A nanobody against the antitoxin HipB

Our target was the antitoxin HipB from Aurantimicrobium, or possibly one domain of it: MSKDIVGYETQLAESIRAFRKSRGLSQADLAQKAGLDRKTINRIENGHYSPTMSNFFNISKALDVEPQDLLTPTVCTSS

The starting binder was this nanobody: DVQLVESGGGLVQPGGSLRLSCAASESIAGINVLAWYRQGPGEQRELVAVISLGGRTGYADSVKGRFTISRDNAKNMVYLLMSNLRPEDTAVYYCNRIDSEPWGQGTQVTVSS

Computed backbone of the complex, before any changes:
């Protein structure tokens, strides 16, 4: 299991991409629905940007999911 | 470390149903998004369905309304109930974490009259 501190941006990027693709949305489509520009969505999905809390909630709403569906705490951590 | 093993595939006639199973070697209660993928002959592997830890689902348009993903965290199982199967659903089906390696052997589903 990967260390969760270092990997949370990757988990978020992957979850957003998974739900976006399952909804049939392009990055531009998601950006429009979330009230963000496409570059911001691209940076988040590539793991290069940690969204603000507002961006995070807007993305979850645009994907019709709850925030915990995109990012989950680790149940078990190994050092 | 989590190993995911697919089963339940087989030969079925168009319009038929199958339930695929995915057994995890350890607890999935700490894994957020789990998914089913499929790869048809000569095709790239494609996402079919996703399910979050809280039960939120998503489906590819080609299967929406016909397939249902579910998970049983207590039994460490993920399922894909496939209904109203069509020949184009013929593929090897894989269960995995999102964008994760390695892939299992998969389970073959063949829909043929």
């Amino acid at each position: 299991m990967s260390k969760d501190i270092v990997g949370y941006e990757t988990q978020l990027a992957e979850s957003i991409r998974a739900f976006r693709k399952s909804r049939g949305l392009s990055q531009a489509d998601l950006a429009q629905k979330a009230g963000l520009d496409r570059k911001t969505i691209n940076r988040i999905e590539n793991g290069h940007y940690s969204p603000t809390m507002s961006n995070f909630f807007n993305i979850s709403k645009a994907l019709d999911v709850e925030p915990q569906d995109l990012l989950t705490p680790t149940v078990c951590t190994s050092s | 470390d989590v190993q995911l093993v697919e089963s339940g595939g087989g030969l079925v006639q168009p319009g038929g149903s199958l339930r695929l199973s995915c057994a995890a070697s350890e607890s999935i209660a700490g894994i957020n998004v789990l998914a089913w993928y499929r790869q048809g002959p000569g095709e790239q592997r494609e996402l079919v369905a996703v399910i979050s830890l809280g039960g939120r689902t998503g489906y590819a348009d080609s299967v929406k309304g016909r397939f249902t993903i579910s998970r049983d965290n207590a039994k460490n199982m993920v399922y894909l109930l496939m209904s109203n199967l069509r020949p184009e659903d013929t593929a090897v089906y894989y269960c995995n974490r999102i964008d994760s390696e390695p892939w299992g052997q998969g389970t073959q589903v063949t829909v043929s009259s």

Residues are numbered sequentially along each chain, not by an antibody scheme. Every structure and outcome here was predicted by computer, and none was tested at the bench.

The site took in the target's helical stretch from E14 to S22 and a second segment around D69. Binder residues L47 in the framework, V50 in CDR2, and I98 and D99 in CDR3 lay along the helix, while N32 in CDR1 and S52 and R56 in CDR2 gathered around D69. Each mutant was made from, and compared with, the best design so far, which I will call the reference.

We begin with Y59D, at a binder tyrosine that only grazed the target's S22. This variant was predicted to bind about as well as the reference, which stayed unchanged. Aspartate grazed S22 too, so the ring probably contributed little.

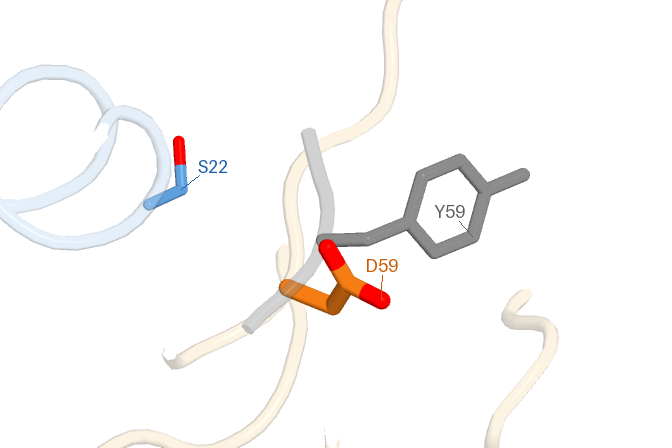
Y59D beside target S22, with the old side chain gray, the new one orange and the target blue. These views use one predicted model apiece and draw its polar contacts as dashes; some don't hold up in repeat predictions, and the text doesn't count them.

Next came N32V/R56Y/Y59L/I98R. Binder N32 had hydrogen-bonded to the target's D69 backbone, R56 had formed salt bridges with E66 and D69, Y59 had brushed S22, and I98 had rested on E14 and A18. The prediction was that these substitutions greatly weakened binding. No reliable pose emerged. Losing polar bonds around D69 may have mattered, but I cannot single out one substitution.

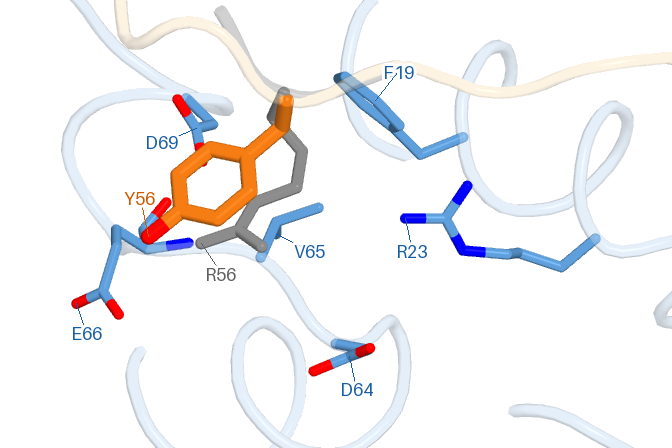
R56Y overlaid on the reference pose, near target F19, E66 and D69.

N32R changed only the binder asparagine that bonded to the D69 backbone and leaned on T72. Once it was introduced, the nanobody became a far weaker predicted binder. It could not be placed with confidence, perhaps because arginine was too long for a spot so near the target's backbone.

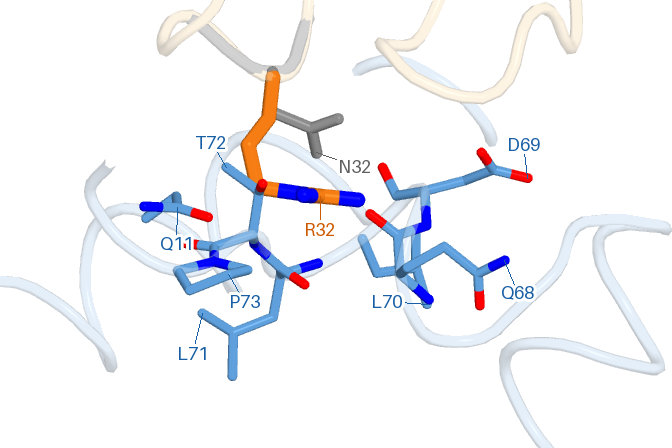
N32R overlaid on the reference pose, near target Q11, D69 and T72.

N32K put lysine at that same contact. After this substitution, the predicted affinity was much lower. The pose was again uncertain. Like arginine, lysine is long and positive, and presumably could not reproduce the fit of a short, neutral amide.

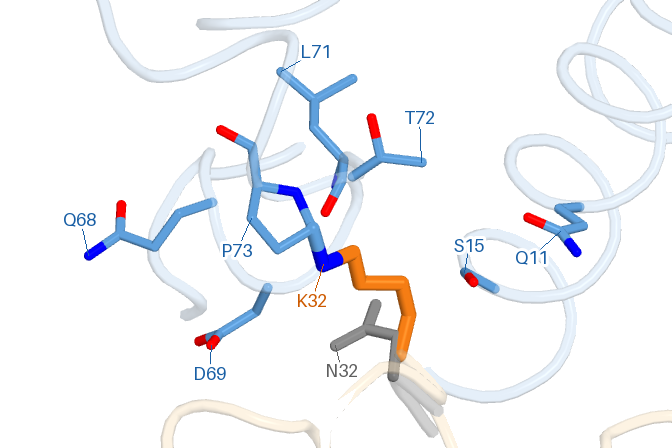
N32K among target Q11, S15, D69 and T72.

G54R added a side chain where the binder's CDR2 had no consistent target contact. For this variant, the modelled interface bound better, and it became the reference. The arginine lay against target Q68, so its reach probably extended the interface.

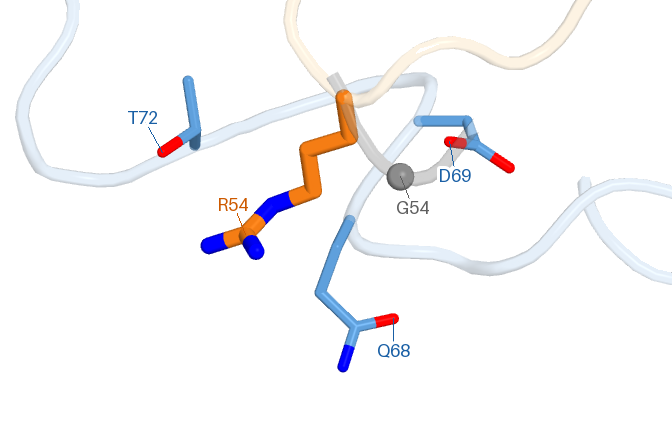
G54R with target Q68, D69 and T72.

D99G removed a binder aspartate that had paired with target R17 at the start and now paired with K21. The calculation suggested that it weakened binding. Glycine merely brushed E14, and although CDR2 picked up contacts, binder N32 lost Q11 and S15, and R56 came near the like-charged target R23. The salt bridge may have helped keep the nanobody seated.

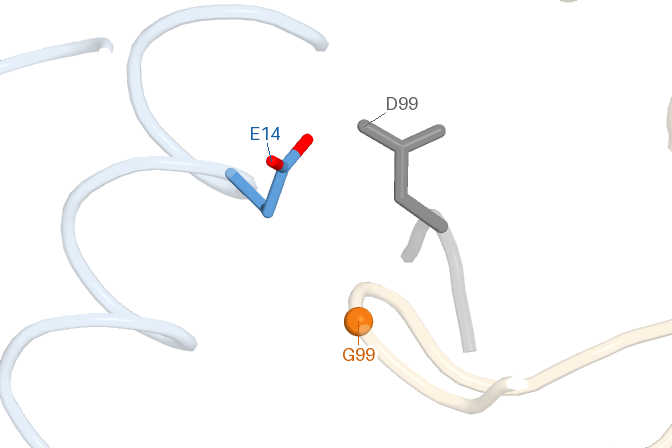
D99G near target E14, with the earlier binder overlaid on the new pose.

I98E/D99G/S100G changed consecutive CDR3 residues: I98 had rested on target R17 and A18, D99 had paired with K21, and S100 had no lasting contact. With these in place, the nanobody became a tighter predicted binder and the new reference. E98 lay along E14, R17, A18 and K21, forming salt bridges with both basic residues, while the glycines made little or no contact. CDR1 also gained backbone hydrogen bonds to target Q11. Since D99G alone had hurt, I suspect glutamate more than replaced the lost charge, though I98E was never tried alone.

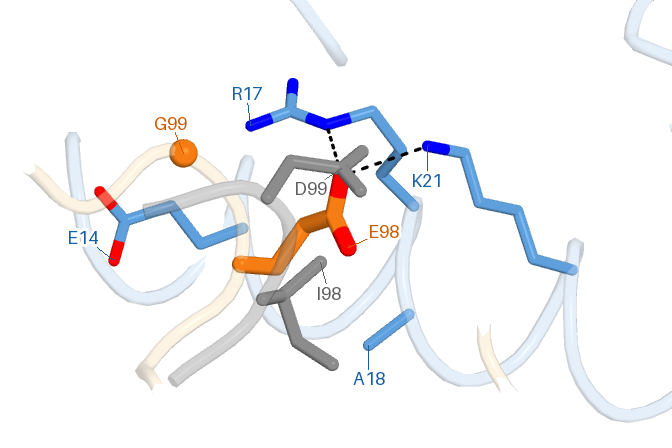
I98E and D99G facing target E14, R17, A18 and K21.

Then came A29F/L53V/R56G/Y59L. Binder A29 had no regular partner, L53 had touched target P73, R56 had lain against F19 and V65 and paired with D69, and Y59 had grazed S22. Afterwards the computed affinity was higher, and all four substitutions entered the reference. F29 and V53 both met P73, the G56 backbone and S52 hydrogen-bonded to D69, and R54 bonded to the Q68 backbone. L59 still only grazed S22. Aromatic rings sit well on proline, and glycine may have let CDR2 settle closer, but the credit cannot be divided.

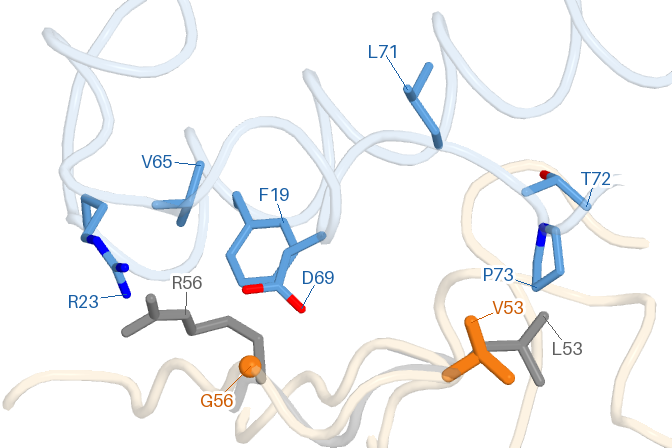
R56G and L53V near target F19, D69 and P73.

G58I replaced a binder glycine in light contact with target F19, S22 and R23. This variant was predicted to bind far worse. No dependable pose was found, possibly because a branched side chain had no room against the helix.

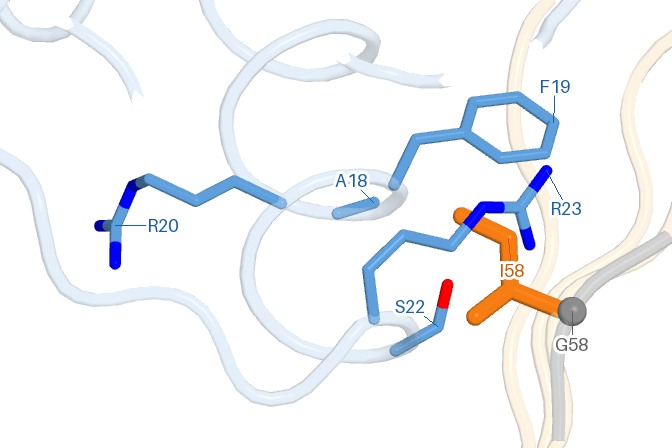
G58I overlaid on the reference pose, beside target F19, S22 and R23.

In F29I/V50L/S52D, binder F29 had covered target P73, V50 had nestled against A18, F19 and S22, and S52 had hydrogen-bonded to D69. The prediction pointed to greatly weakened binding. The pose was unresolved. Repulsion between the new aspartate and D69 is plausible, as is disturbed packing at the other two positions.

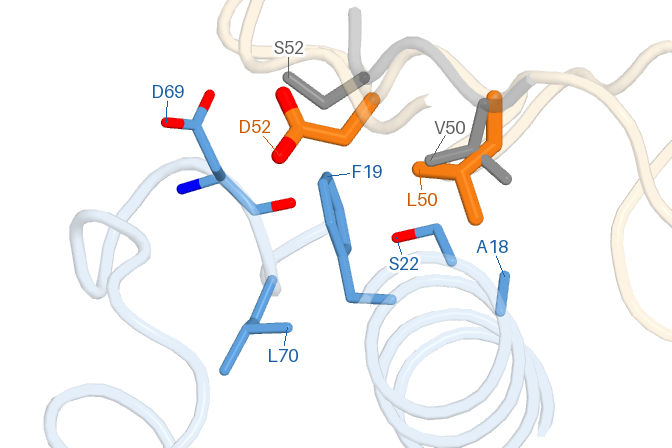
V50L and S52D overlaid on the reference pose, near target A18, F19 and D69.

F29Y/G55L/L59Y/E98S altered the binder's ring on P73, its glancing contacts from G55 to D69 and L59 to S22, and the glutamate bridging R17 and K21. Once these were introduced, the modelled binder became far weaker. It had no trustworthy placement. Serine cannot form those salt bridges, although the other substitutions may have contributed.

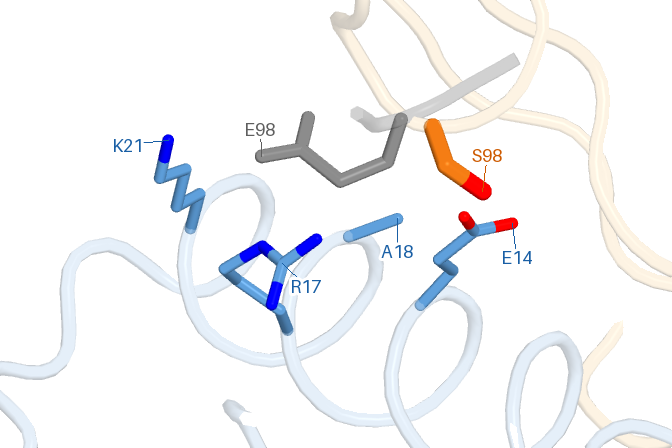
E98S overlaid on the reference pose, facing target E14, R17, A18 and K21.

V50I/S52H/T57N stayed within CDR2, where V50 and S52 had shared target F19, S52 had bonded to D69, and the T57 backbone had bonded to R23. After these substitutions, the expected affinity was much lower. Without a firm pose, I can only suggest that larger side chains crowded F19.

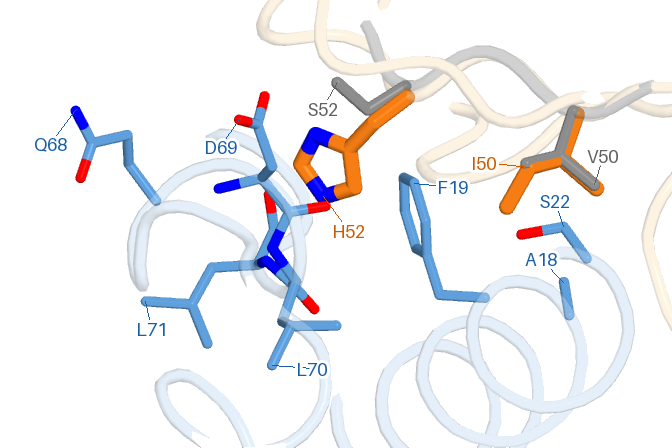
V50I and S52H overlaid on the reference pose, near target F19, S22 and D69.

Consider N32G/G55T/G58R. By now binder N32 hydrogen-bonded to target Q11, S15 and D69 and touched L71 and T72, while G55 skimmed D69 and G58 the helix. For this variant, predicted binding was far worse. Its position on the target was unclear. Stripping the asparagine's side chain or adding bulk at either glycine could have been responsible.

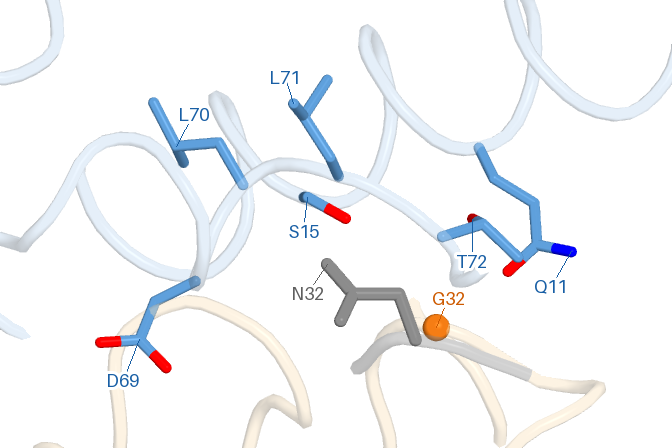
N32G overlaid on the reference pose, among target Q11, S15, D69 and T72.

G58Y changed only the binder glycine that skimmed F19, S22 and R23. The calculation indicated that it sharply weakened binding. No convincing pose appeared. As with isoleucine and arginine here, a lack of space seems likely.

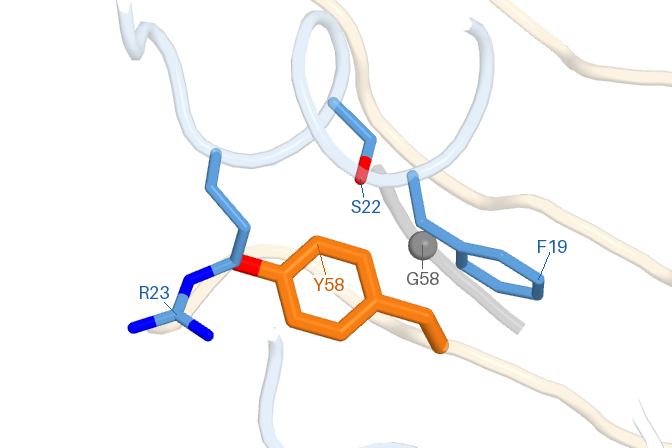
G58Y beside target F19, S22 and R23.

F29T/V50I/L59Y changed the binder's ring on P73, its valine on A18, F19 and S22, and its leucine near S22. With these substitutions, the nanobody became a much weaker predicted binder. T29 scarcely reached P73, while I50 and Y59 kept their predecessors' partners. Binder V33 shifted from F19 to A18, and E98 lost its packing against K21. Looser packing may have contributed, but these modest changes do not fully explain so large a drop.

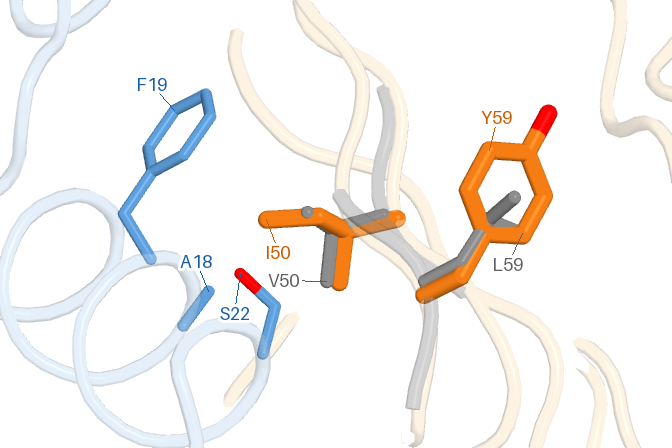
V50I and L59Y with target A18, F19 and S22.

N32S/S52G/R54Q/G56D involved the binder's hydrogen bonds: N32 to Q11, S15 and D69, S52 and G56 to D69, and R54 to the Q68 and L71 backbone. Afterwards the computed affinity was far lower. The complex had no well-defined arrangement. Several bonds were probably disrupted together, and D56 may have repelled target D69.

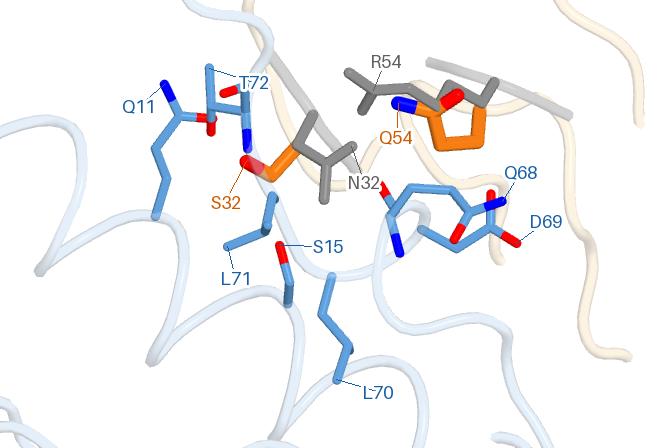
N32S and R54Q overlaid on the reference pose, near target S15, Q68, D69 and L71.

F29Y/N32M/V50T replaced the binder's phenylalanine on P73, its asparagine linking S15 and D69, and its valine against F19. The prediction was that binding weakened greatly. No pose could be trusted. Methionine lacks the amide's hydrogen bonds and threonine brings a hydroxyl to a largely nonpolar contact, so either could have contributed, as could the tyrosine.

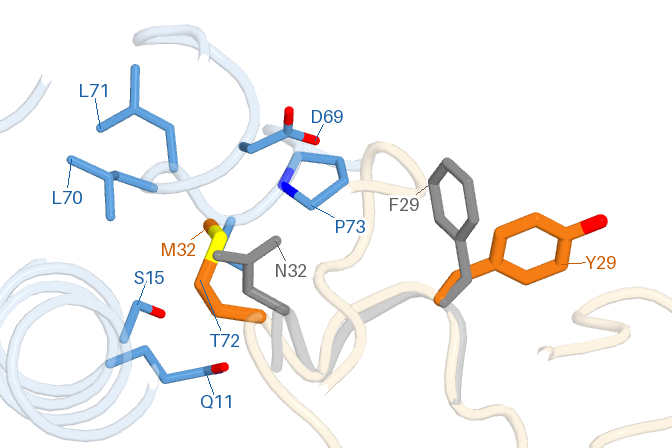
N32M and F29Y overlaid on the reference pose, near target S15, D69 and P73.

The best design overall was therefore A29F/L53V/G54R/R56G/Y59L/I98E/D99G/S100G, with a confidently modelled interface and far better predicted binding than the start: DVQLVESGGGLVQPGGSLRLSCAASESIFGINVLAWYRQGPGEQRELVAVISVRGGTGLADSVKGRFTISRDNAKNMVYLLMSNLRPEDTAVYYCNREGGEPWGQGTQVTVSS

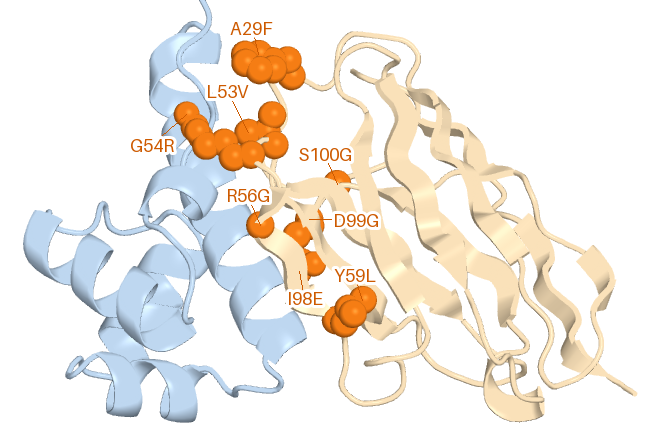
The whole final complex, with the target pale blue, the binder pale orange and side chains changed from the start as orange spheres.

So what does this target want from a binder? Along its helix, the predictions favored complementary charges: binder E98 against R17 and K21, and binder R97 against E14. They favored modest nonpolar side chains at binder V33 and V50 around F19, with L47 on K21 and S22. Around target D69, they favored short hydrogen-bonding residues, N32 and S52, together with the G56 backbone. Beside these, binder R54 reached Q68 and L71, and the nonpolar F29 and V53 covered P73.

The predictions argued most directly against long, positive side chains at binder position 32, bulk at 58, and removing the CDR3 acid that met K21 without supplying another. Every mutant that altered V50 or S52 also fared far worse, but always alongside other substitutions, so keeping those two is a sensible precaution that rests on less direct evidence.